# A helical minibinder against a Chloroflexota HEPN domain protein

The starting design is a 68-residue minibinder that rests its second and third helices against a largely helical surface of a HEPN domain-containing protein from Chloroflexota.

Target: MKENARFLLDKAQQAIGAAESLLRDGYRDFSAGRAYYAMFYTAEALLAEKELEFKKHVGVHRAFAEHYIKPRIFDKKYYQWLVATFNSRLVGDYAIRTEFDDDEVQGWIEQAKEFLNKAREFLENDPAGIREQSV

Starting design: MKPIEEMTDAELEAAMREALEILRNGGPGAKRRAIMYFLNLYLEVEEETEEVDRLVSQFYDAVDEMDR

Binder helix 2 runs along target Y79, Q80, V83 and N87, the following loop meets target K70, and helix 3 covers target V58, R62 and F86. All structures and changes in binding described here are predictions, not measurements. Swaps are always in the binder, and each design is built on and compared with the template, the best design so far.

## Helix 2 and its neighbors

The first design combines G29L, R32K and M66L. G29 has no stable partner, R32 lies against target N87 with a backbone hydrogen bond, and M66 contacts target L90. It is more likely to bind, by the model, and becomes the template. K32 keeps the N87 contacts, L66 only grazes L90, and L29 finds no consistent partner. The contacts do not explain the gain, although replacing glycine may stabilize the helix.

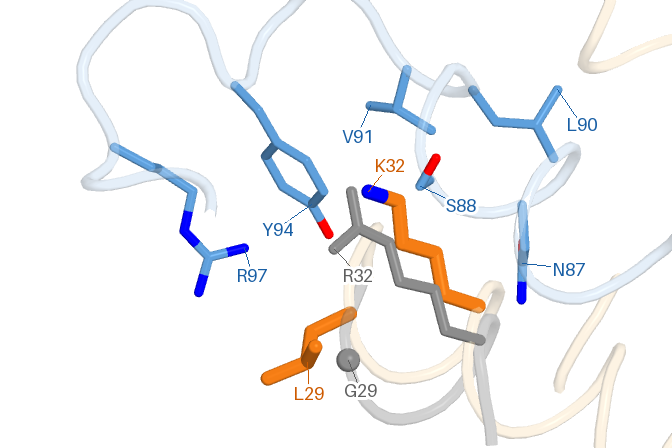
R32K and G29L near target N87, L90 and Y94, with old side chains gray, new ones orange and target residues blue. The close-ups each come from a single predicted structure, whose polar contacts are dashed; the text counts only contacts that most of the models share.

Next come E5K, N40G and V45S. E5 makes no lasting contact, N40 hydrogen-bonds to target Q80, and V45 bonds through its backbone to target K70. The set is predicted to be strongly deleterious. S45 keeps its bond and K5 stays unengaged, but G40 loses Q80. That loss, and glycine's flexibility within a helix, are plausible causes.

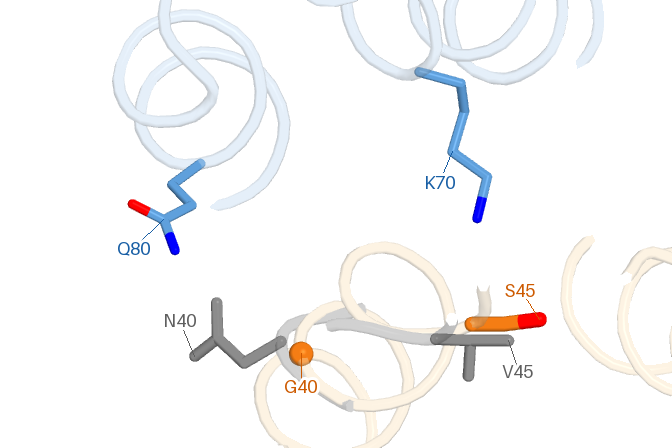
V45S and N40G with target K70 and Q80.

L39I, L43I and Y60F alter the interface center. L39 contacts target Y79, Q80 and V83; L43 contacts target K76, Y79 and Q80; Y60 lies on target V58, H61 and R62 and hydrogen-bonds to Y79. The combination is predicted to be advantageous, and all three swaps enter the template. I39 keeps its partners, I43 exchanges Q80 for target I69, and F60 retains the packing without the hydrogen bond. Binder E5 also gains a salt bridge to K76. The isoleucines may fit this largely nonpolar surface better, though no swap can be credited alone.

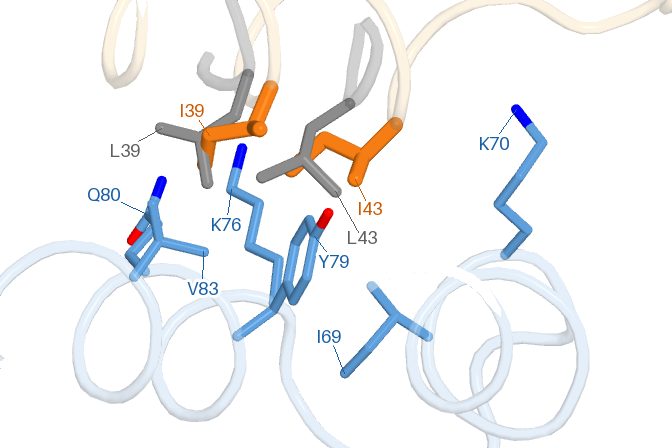
L43I and L39I among target I69, K76, Y79, Q80 and V83.

## Around target K70 and K76

K32R, E48V and D53E change residues that respectively contact target N87, pair with target K70 and pair with target R62. The result is predicted to be neutral, so the template stands. R32 and E53 preserve their interactions, while V48 only brushes K70, suggesting that this loop salt bridge is dispensable.

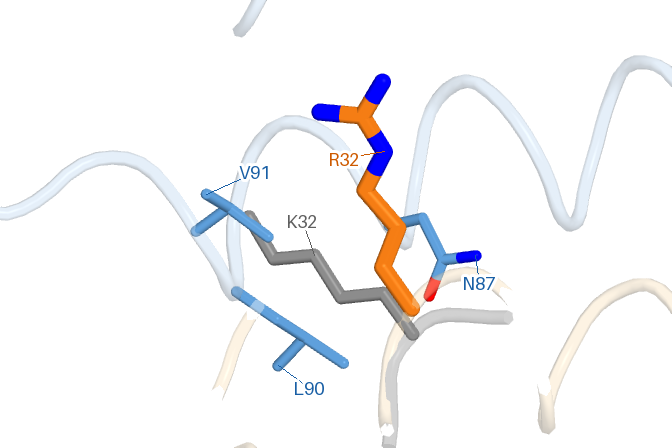
K32R beside target N87, L90 and V91.

K32R, again at the N87 contact, is then paired with I43L, where isoleucine sits among target I69, K76 and Y79. This design is less likely to bind, by the model. Both residues keep their partners, but binder E5 loses its bridge to K76. Since the preceding design accommodates R32, side-chain shape at 43 is the likelier cause.

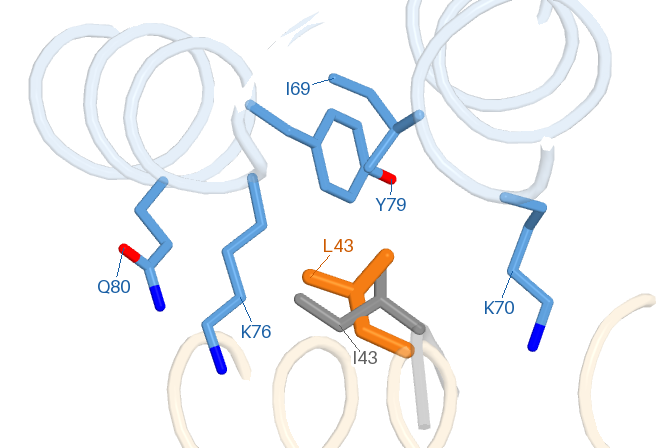
I43L among target I69, K76 and Y79.

L29Y, I43S and V45H replace a leucine that in this template contacts target Y94, the isoleucine against I69, K76 and Y79, and the valine bonded to K70. Together they are predicted to be severely damaging. No reliable bound arrangement emerges, so new contacts cannot be assigned. Serine may leave the nonpolar site at 43 underfilled.

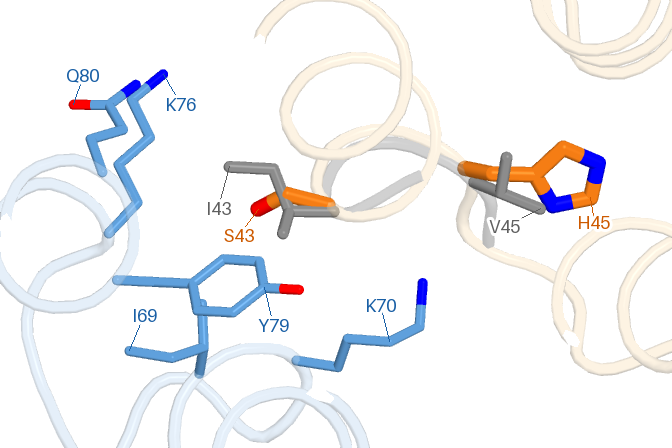
I43S and V45H, overlaid on the template's pose, near target I69, K70, K76 and Y79.

V45I and F60H affect the residue bonded to K70 and the ring covering target V58, H61 and R62. The model makes this design far less likely to bind and cannot place it with confidence. A smaller, more polar ring may cover V58 poorly, though I45 could also contribute.

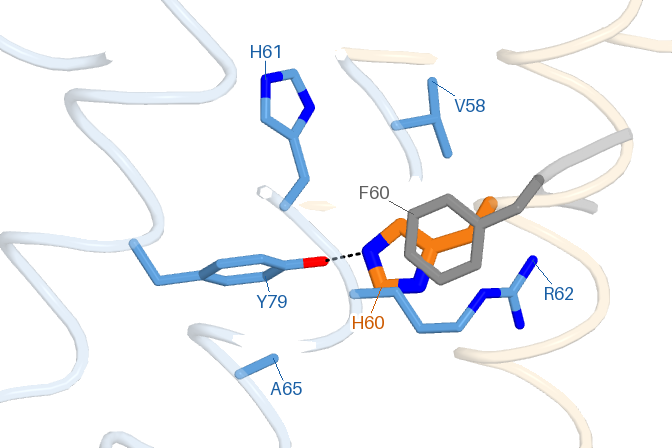
F60H beside target V58, H61 and R62.

## The interface rim and the helix contacts

P28N removes a proline resting against target G92 and D93, and L66R a leucine at the fringe of target L90. The pair is predicted to be deleterious. N28 holds no contact, and R66 remains marginal. Proline may both supply a small packing surface and steady the start of helix 2.

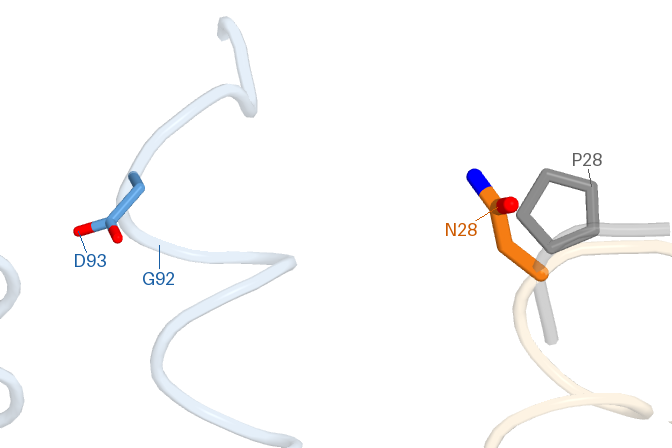
P28N beside target G92 and D93.

In L29M, V56Y and F60Q, the outgoing residues touch target Y94, target R62 and the V58/H61/R62 patch, respectively. Binding is less likely, by the model. M29 disengages, Y56 reaches V58 as well as R62, and Q60 retains only V58. R62 trades its bond with binder S57 for bonds with binder Y42 and E48, which apparently do not compensate for the lost ring at 60.

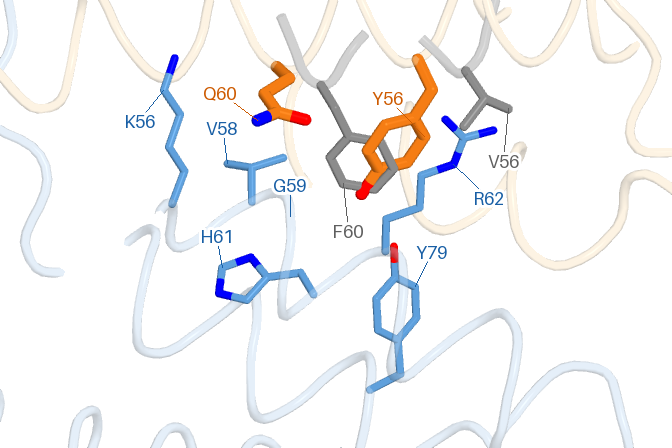
F60Q and V56Y around target V58, H61 and R62.

Y42M and V63A follow. Y42 lies along target K70 and bonds to it through the backbone, while V63 contacts target V58 and F86. These swaps are predicted to be highly damaging. M42 keeps the bond but shifts its packing to target Y79, and A63 loses F86 and scarcely reaches V58. Reduced hydrophobic coverage at either site could be responsible.

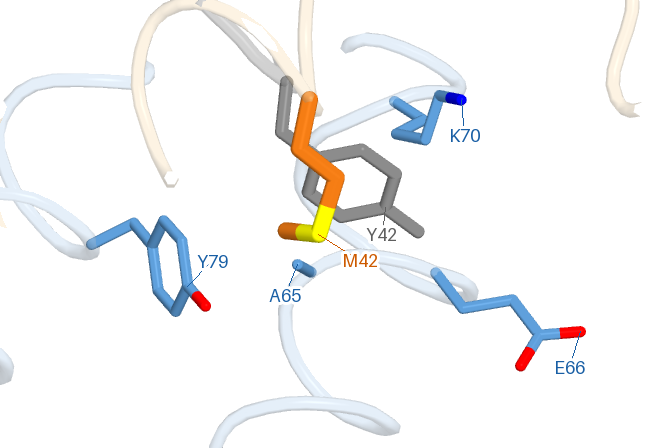
Y42M with target A65, K70 and Y79.

V45Y, S57Q and D64E enlarge residues that bond to target K70, R62 and K56, respectively; D64 also touches V58. The design is predicted to be deleterious. All those interactions persist, but binder F60 loses target H61, and binder P28 and E48 lose some packing. The larger side chains may unsettle the fit.

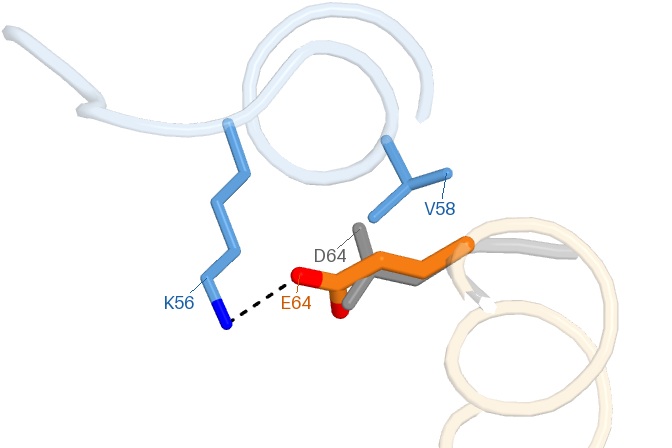
D64E with target K56 and V58.

P28Y and I43W introduce large rings at the G92/D93 contact and the I69/K76/Y79 site. The predicted effect is strongly deleterious. No trustworthy complex is obtained, possibly because tryptophan overfills the space that isoleucine occupies.

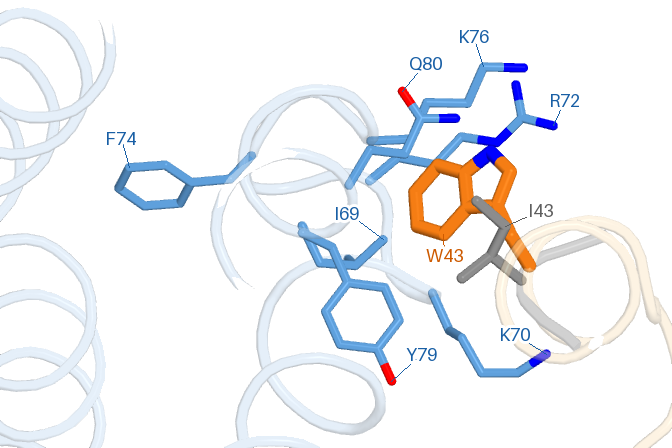
I43W, overlaid on the template's pose, among target I69, K76 and Y79.

## Helix 3 and the adjoining loop

L29Y, K32E and F60Y change the residues facing target Y94, N87 and the V58/H61/R62 patch. This design is less likely to bind, by the model. Y29 moves to target I96, E32 keeps N87, and Y60 regains the hydrogen bond to target Y79. Binder P28 loses target D93, and the charge reversal at 32 may be unfavorable near that acidic residue.

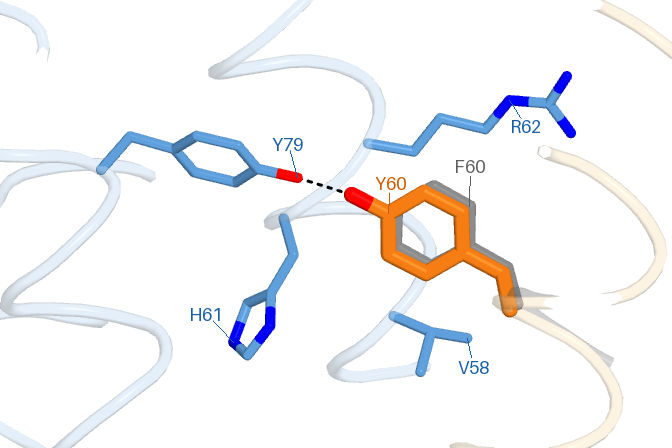
F60Y with target V58, H61, R62 and Y79.

F60Y, on the same patch, is next combined with V63I, where valine contacts target V58 and F86. The pair is predicted to be tolerated without gain, and the template is unchanged. I63 keeps both partners, and Y60 again bonds to Y79. The hydroxyl thus seems acceptable but unnecessary.

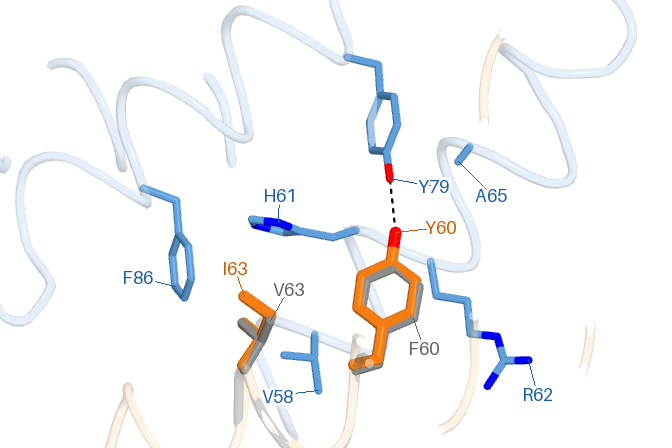
F60Y and V63I near target V58, Y79 and F86.

Another design joins F60Y to D64F, replacing the aspartate that touches V58 and forms a salt bridge with target K56. It is predicted to be damaging. Y60 behaves as before, while F64 contacts target H57, V58, H61 and F86, and binder V63 loses V58. Because Y60 is tolerated alongside I63, the lost bridge or crowding by F64 is the more probable explanation.

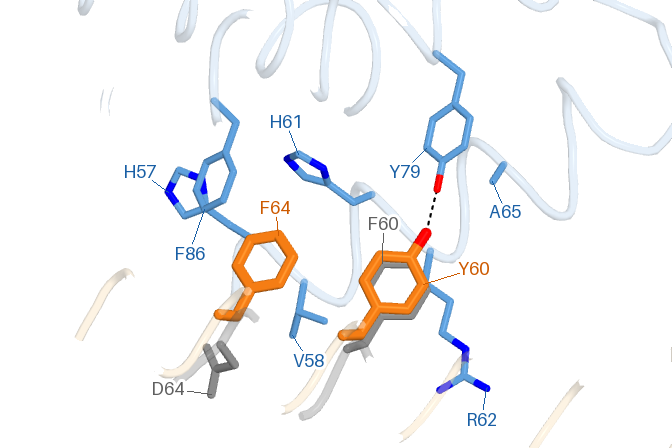
F60Y and D64F among target H57, V58, H61, Y79 and F86.

E48L and V56I replace the glutamate paired with target K70 and a valine against target R62. The pair is predicted to be beneficial and is carried forward. L48 has no persistent partner and I56 only skims R62, but binder Y42 gains target A65, and the I43 backbone bonds to K70 as I43 leaves I69. A subtle reseating may help, although that backbone bond also appears in unimproved designs.

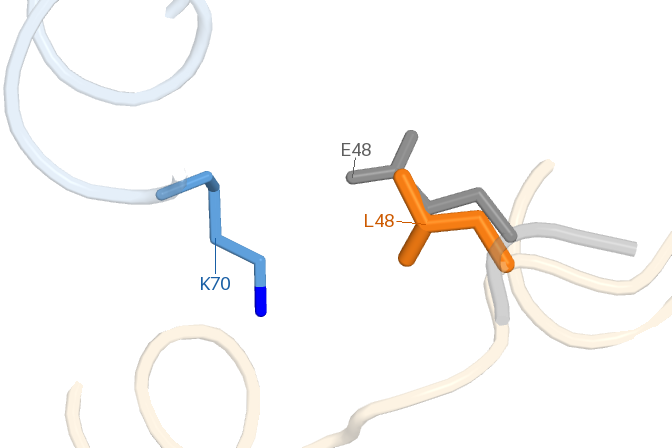
E48L beside target K70.

## The complete interface

This last design is the best overall, carrying G29L, R32K, L39I, L43I, E48L, V56I, Y60F and M66L. By the model, it is far more likely to bind than the starting design, and its interface is predicted with confidence.

Final design: MKPIEEMTDAELEAAMREALEILRNGGPLAKKRAIMYFINLYIEVEELTEEVDRLISQFFDAVDELDR

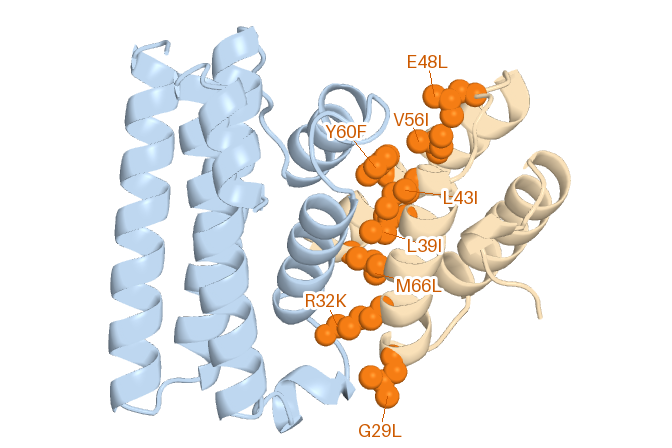
The final complex, with the target pale blue, the binder pale orange and side chains differing from the start as orange spheres.

The predictions favor a snug hydrophobic center, although preferences are inferred from grouped swaps. Binder I35, M36, I39 and I43 cover the target helix from K76 to N87, with isoleucine preferred at 43. Y42 lies against target A65 and K70. Target V58, R62 and F86 are best served by phenylalanine or tyrosine at binder position 60 and valine or isoleucine at 63.

Polar contacts surround this center: binder N40 with target Q80, E5 and E44 with K76, D53 and S57 with R62, D64 with K56, and D67 with R89. Target K70 is held by backbone bonds and appears not to need an acid at 48. The predictions argue against glycine at 40, very small or bulky residues at 43, histidine or glutamine at 60, alanine at 63, a ring at 64, and replacing P28.